The target was the lysozyme inhibitor LprI family protein from Wielerella bovis, possibly a single domain of it.

Target sequence: MQKIPLILFCLYSSAFATGSPEWQYNPCSHLEVGFEFGQCIDKYHAQSEKKLNDTFQRMLNIIGKDDPNGQKHWWQSQKMWRNWVNYECQPNDPHHNSSYVPVMIKMCQANKMQLRERHLWHIFTLKK

Starting minibinder sequence: DDEEEAASDSPEAALRALRRLLARSRSRTLRSFLRAAMDILEEKFDEEGLDEATPETVGQVLNALQFFILMNGSAPAPLRRFMRALRRRL

Nothing was measured in the laboratory: every structure and outcome here was computed.

## Step 1: I69L and L70R

The predicted binding call for I69L with L70R was a loss. Binder Ile69 had touched target Val33, while Leu70 had nestled among the target's Val33, Phe37, Tyr100, Val103 and Met104. The variant could not be placed reliably. Burying a charge in that hydrophobic pocket was the likelier cost.

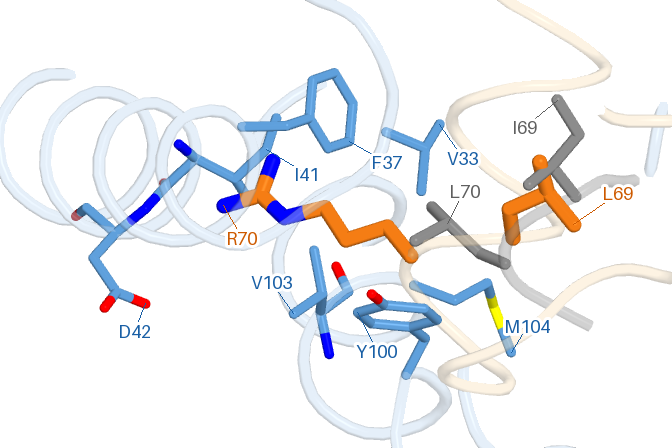
L70R and I69L overlaid on the earlier pose near target Val33, Phe37 and Tyr100, with old side chains gray, new ones orange and target residues blue. The close-ups each come from a single predicted structure, whose polar contacts are dashed; a bond that most other predictions lack is treated as absent in the text.

## Step 2: F67M and M71F

The F67M/M71F variant was predicted to bind more strongly and became the parent sequence. Binder Phe67 had lain against target Trp23, Met104, Met107 and Cys108; Met67 met Trp23, Gln24 and Met107. Binder Phe71 kept Met71's contact with target His96 and added a backbone hydrogen bond to it, but left Met104. Flexible methionine may have let helix 4 settle better as the pose shifted, though neither mutation was tested alone.

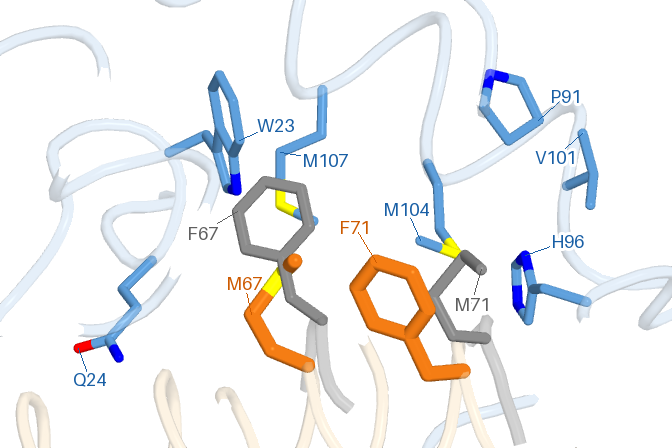
F67M and M71F beside target Trp23, His96 and Met107.

## Step 3: L70M and R80D

L70M with R80D was likely a large setback. Binder Met70 retained leucine's pocket contacts and also reached target Val33, but the binder shifted, and its Asn63 and Gln66 lost hydrogen bonds to target Asn26. Binder Arg80 had only grazed target Glu32, and Asp80 made no lasting contact. Either poorer pocket fit or repulsion from Glu32 could have contributed.

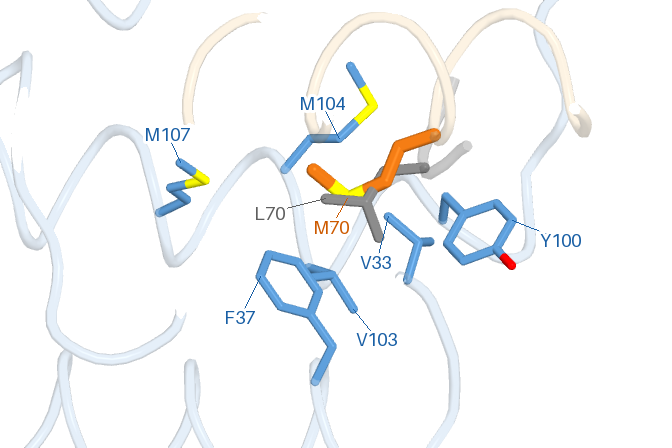
L70M among target Phe37, Tyr100 and Met104.

## Step 4: Q66K and R87N

The computed call for Q66K with R87N was a heavy loss, with no dependable pose. Binder Gln66 had hydrogen-bonded to target Asn26 and the backbone of Cys28 and Leu31, while Arg87 had formed a salt bridge with target Glu32. Lysine cannot both donate and accept hydrogen bonds as an amide does, and asparagine offers no charge.

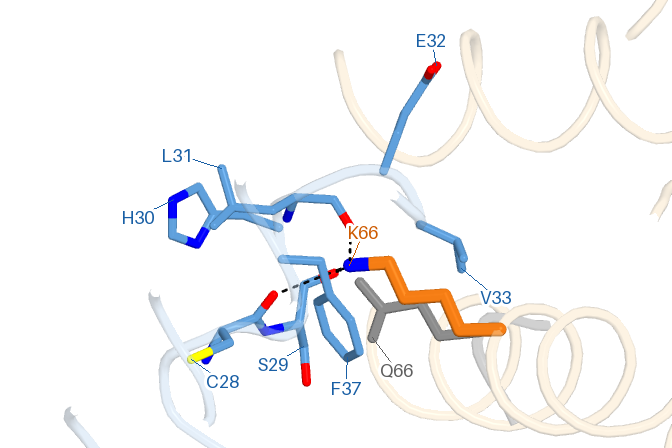
Q66K near target Cys28, Leu31 and Val33.

## Step 5: A64S and R87Y

Against the parent sequence, A64S/R87Y was modelled as a much weaker binder, and its placement was uncertain. Binder Ala64 had made no regular target contact, whereas Arg87 had lain along target His30, Leu31 and Glu32. A rigid, neutral ring probably suited this acidic site poorly.

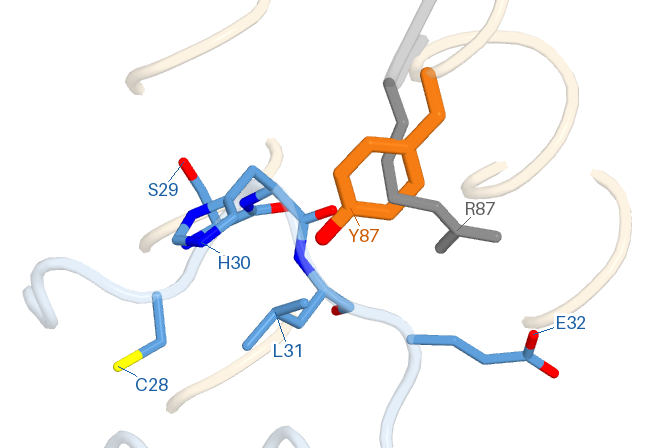
R87Y overlaid on the earlier pose beside target His30 and Glu32.

## Step 6: A14G and P78I

A14G with P78I was likely an improvement, and both were carried forward. Neither binder position held a target contact before or after. The pose shifted, moving binder Phe71 from target His96 to His95, but the contacts did not explain the gain. Removing a proline from helix 5 may have acted through the binder's fold.

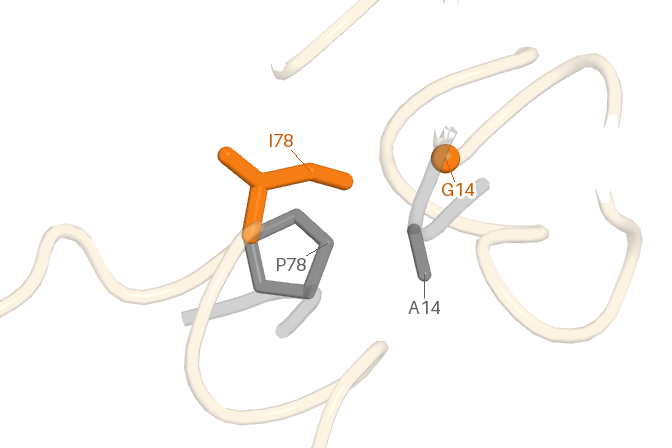
A14G and P78I, with no target residue near enough to draw.

## Step 7: Q66H and L70F

The predicted call for Q66H with L70F was a large loss. Binder Gln66 and Leu70 had both rested against target Val33 and Phe37, and no credible pose remained. Rings at both positions may have crowded this patch and disrupted glutamine's hydrogen bonds.

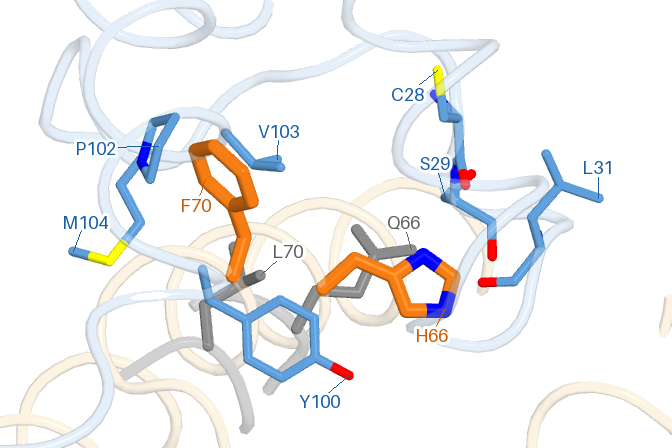
Q66H and L70F overlaid on the earlier pose near target Leu31, Tyr100 and Met104.

## Step 8: F33T and N63H

The F33T/N63H variant was predicted to bind far more weakly than the parent sequence and had no settled position. Binder Phe33 had leaned on target Trp23, and Asn63 had touched target Gln24 and Tyr25 while hydrogen-bonding to the Asn26 backbone. Threonine probably fell short of the tryptophan, and histidine may have been too bulky for the loop.

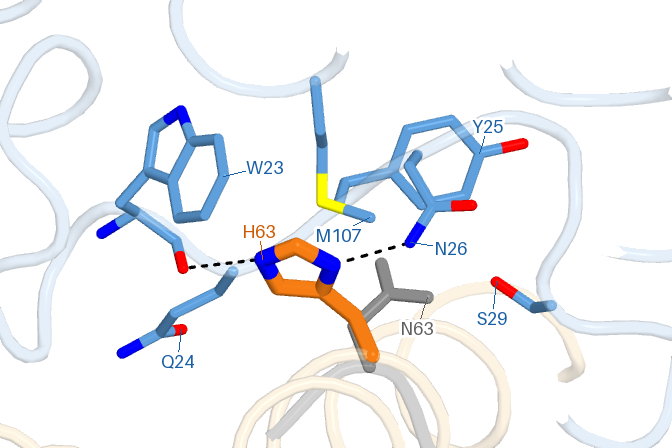
N63H beside target Gln24, Tyr25 and Asn26.

## Step 9: N63L and F71H

N63L with F71H was likely a major setback, leaving the complex poorly defined. Leucine resembles binder Asn63 in size, but its side chain cannot hydrogen-bond to the target's Asn26 backbone. Binder Phe71 had contacted target His95 and Met104, where a more polar ring may also have been costly.

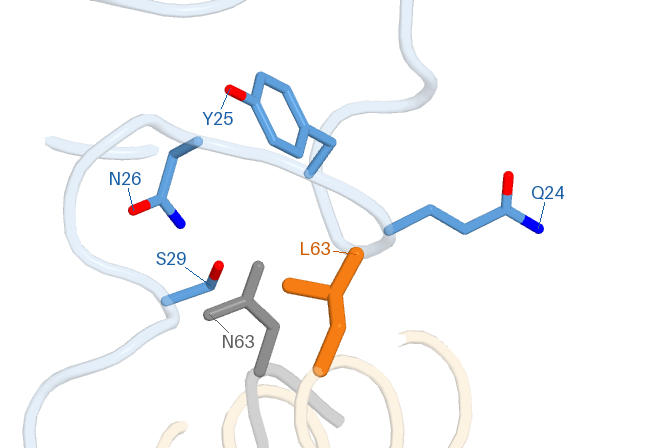
N63L near target Tyr25 and Asn26.

## Step 10: L30Q and R87G

The computed call for L30Q with R87G was a steep loss. Binder Gly87 only brushed target His30, whereas arginine had covered both His30 and Glu32. The pose moved, and binder Arg84 formed a salt bridge with Glu32, but the binder's hydrogen bonds to target Asn26 disappeared. Binder position 30 had no lasting target contact either way, though glutamine could have disturbed the fold.

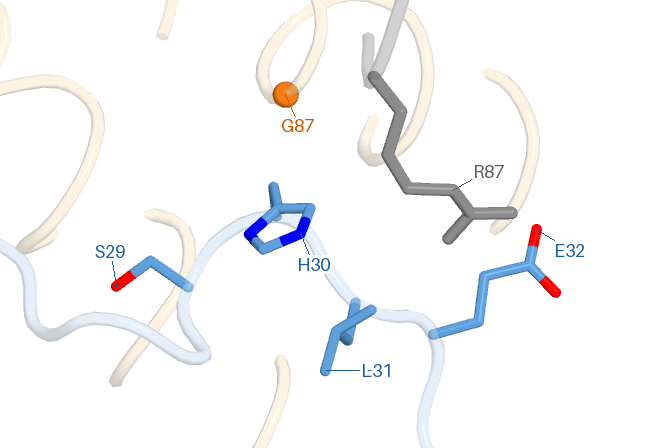
R87G beside target His30 and Glu32.

## Step 11: M67L and R87E

Compared with the parent sequence, M67L/R87E was expected to bind much more weakly, and no trustworthy pose emerged. Branched leucine may have fitted less well where binder Met67 had met target Trp23, Met104 and Met107. Glutamate at binder position 87 would also face the like charge of target Glu32.

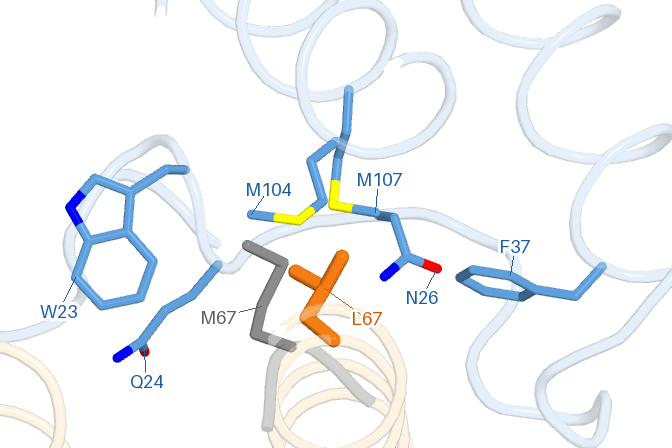
M67L overlaid on the earlier pose near target Trp23, Met104 and Met107.

## Step 12: A64Q and R87K

A64Q with R87K was likely a severe setback, with no reliable placement. Binder Ala64 had skimmed target Gln24, and Arg87 had rested on target His30 and Glu32. Lysine preserved the charge, so either arginine's broad, flat end group mattered or glutamine was unwelcome at position 64.

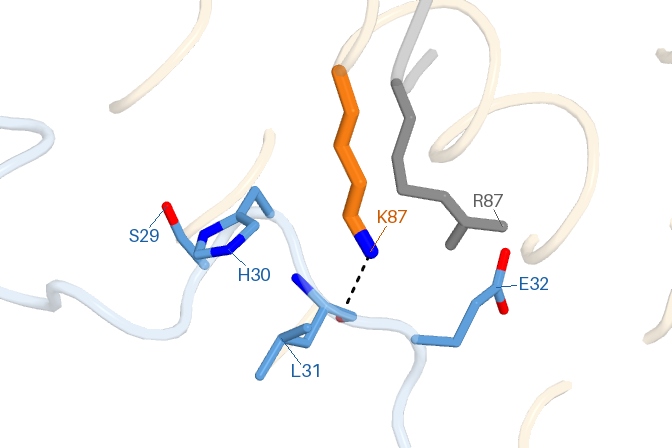
R87K near target His30 and Glu32.

## Step 13: Q66N and R80L

The predicted call for Q66N with R80L was a large loss, and the pose became uncertain. Binder Arg80 had held no persistent target contact. Asparagine kept the amide of binder Gln66 but was one carbon shorter, perhaps too short to reach target Asn26 and the Cys28 and Leu31 backbone.

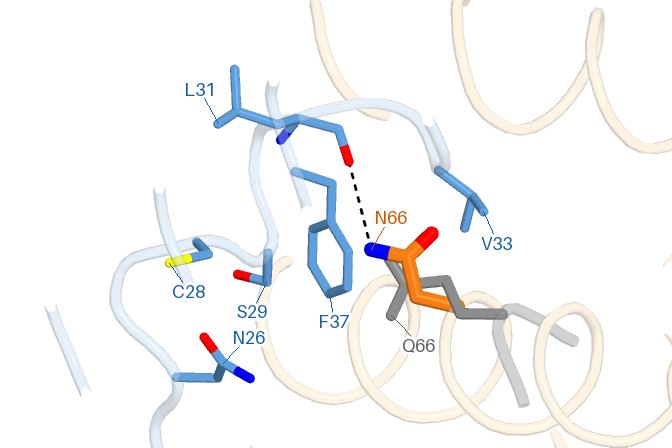
Q66N near target Asn26, Cys28 and Leu31.

## Step 14: L62F and N63Y

The L62F/N63Y variant was modelled as a far weaker binder than the parent sequence, without a convincing pose. Binder Leu62 had touched target Ser29, and Asn63 had bonded to the target's Asn26 backbone. Adjacent aromatic rings probably demanded more room than this loop allowed.

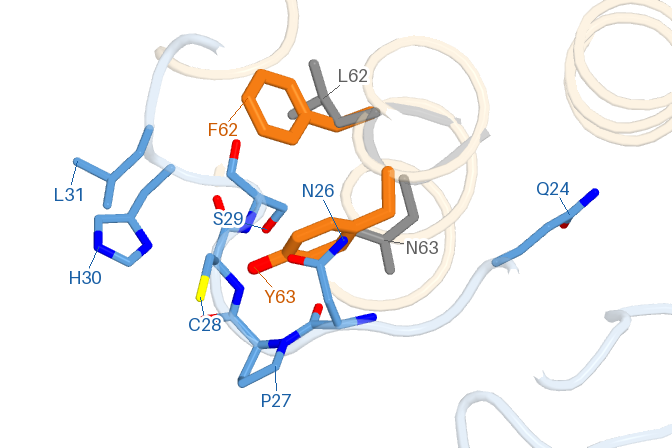
L62F and N63Y overlaid on the earlier pose beside target Asn26 and Ser29.

## Step 15: V58I and G59A

V58I with G59A was likely an improvement and gave the new parent sequence. Binder Gly59 had hardly touched target Ser29, whereas Ala59 sat against target Thr18. Binder Glu56 also reached Thr18, and Gln60 hydrogen-bonded to the target's Gly19 backbone, although binder Met67 left target Trp23 and Phe71 left His95. Position 58 stayed off the interface. Alanine's methyl group and helix preference plausibly helped, but its effect was not isolated.

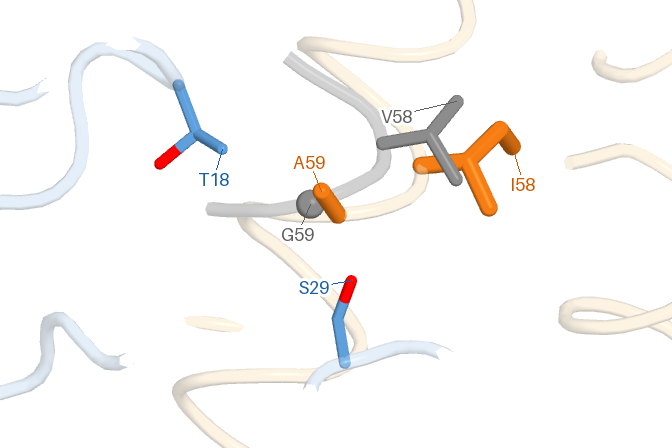
V58I and G59A near target Thr18 and Ser29.

## Step 16: A53V and F68Y

The computed call for A53V with F68Y was a loss. Neither binder position engaged the target before or after, yet the new contacts with target Thr18 and Gly19 vanished. A regained salt bridge between binder Arg87 and target Glu32 did not make up the difference. The effect was presumably indirect.

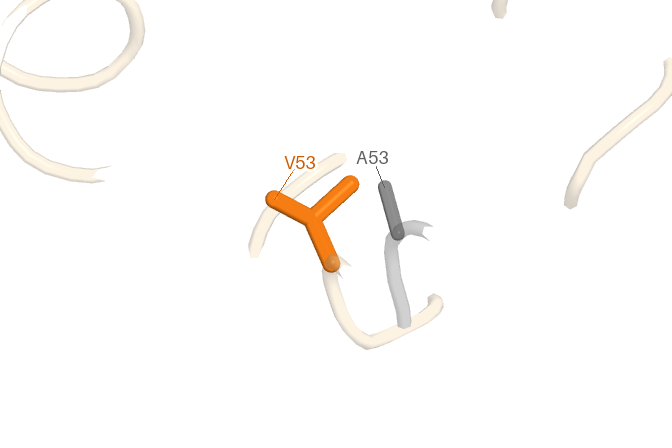
A53V, with no target residue close enough to draw.

## Step 17: S27E and R80K

Set against the parent sequence, S27E/R80K was predicted to bind far more weakly and could not be positioned with confidence. Binder Ser27 had hydrogen-bonded to target Asp93 and touched His95, while Arg80 had only skirted target Glu32. Replacing a small hydroxyl donor with an acid probably repelled Asp93.

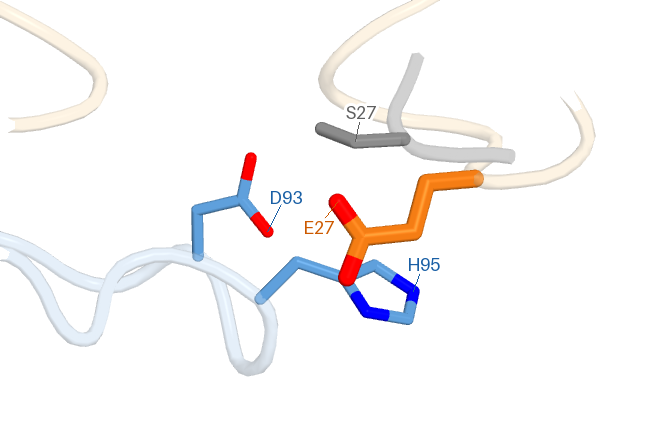
S27E overlaid on the earlier pose beside target Asp93 and His95.

## Step 18: L62S and Q66Y

L62S with Q66Y was likely a large setback, yielding no dependable complex. Serine offered less surface than binder Leu62 had presented to target Ser29. Tyrosine probably could not reproduce binder Gln66's hydrogen bonds in the space beside target Val33 and Phe37.

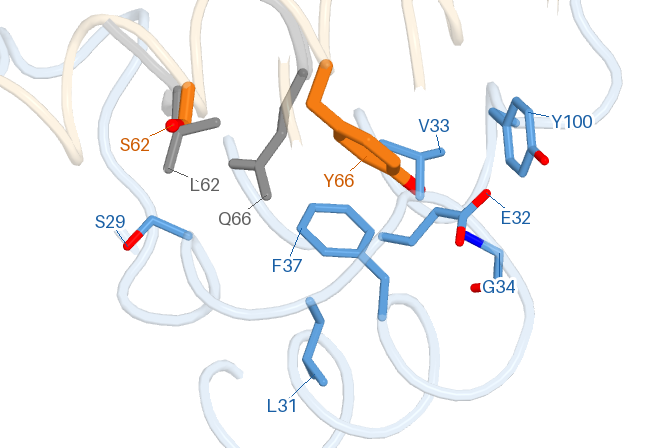
L62S and Q66Y overlaid on the earlier pose near target Ser29, Val33 and Phe37.

## Step 19: N63E and Q66G

The predicted call for N63E with Q66G was a heavy loss, with the pose unresolved. Binder Asn63 had hydrogen-bonded to target Ser20 and the Asn26 backbone, next to the network around binder Gln66. Glutamate's carboxylate cannot donate such bonds and glycine has no side chain, so both polar anchors were probably lost.

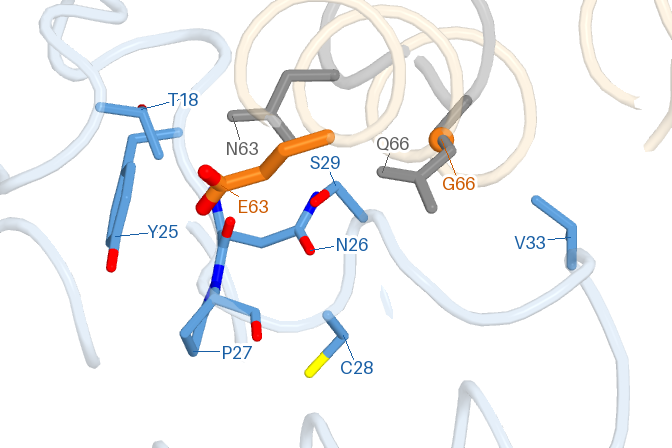
N63E and Q66G overlaid on the earlier pose near target Asn26, Cys28 and Val33.

## The final design

The best design came from step 15 and carried A14G, V58I, G59A, F67M, M71F and P78I. Its interface was modelled with confidence, and it was predicted to bind far better than the start.

Final sequence: DDEEEAASDSPEAGLRALRRLLARSRSRTLRSFLRAAMDILEEKFDEEGLDEATPETIAQVLNALQMFILFNGSAPAILRRFMRALRRRL

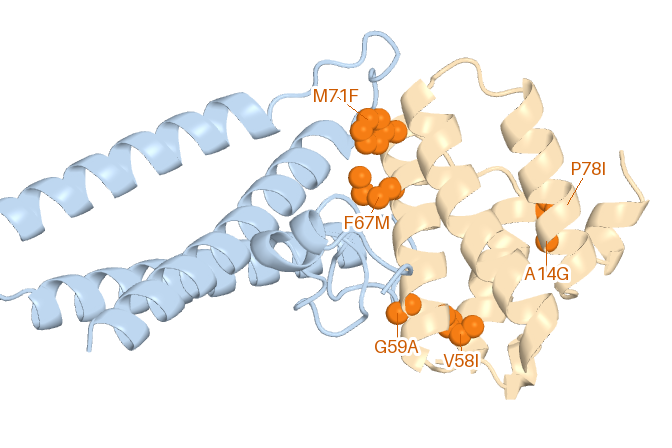
The final complex, with the target pale blue, the binder pale orange and side chains that differ from the start as orange spheres.

Because mutations came in pairs, preferences at single positions remained inferences. The predictions favored a binder whose helix 4 presented amides to the target's loop around Asn26, with short Asn63 and longer Gln66 reaching its backbone. They favored Leu70 in the hydrophobic pocket of target Val33, Phe37, Tyr100 and Met104, flanked on the binder by Ile69, flexible Met67 and aromatic Phe71.

At the edges, they favored binder Arg87 along target His30 and Glu32, small polar Ser27 beside target Asp93, Phe33 against target Trp23, Leu62 against target Ser29, and Ala59 against target Thr18.

Every variant that replaced binder Asn63, Gln66, Leu70 or Arg87 fared worse, even with similar side chains. The predictions thus argued against charge or extra bulk in the pocket, rings crowding the Asn26 loop, and acids facing target Glu32 or Asp93.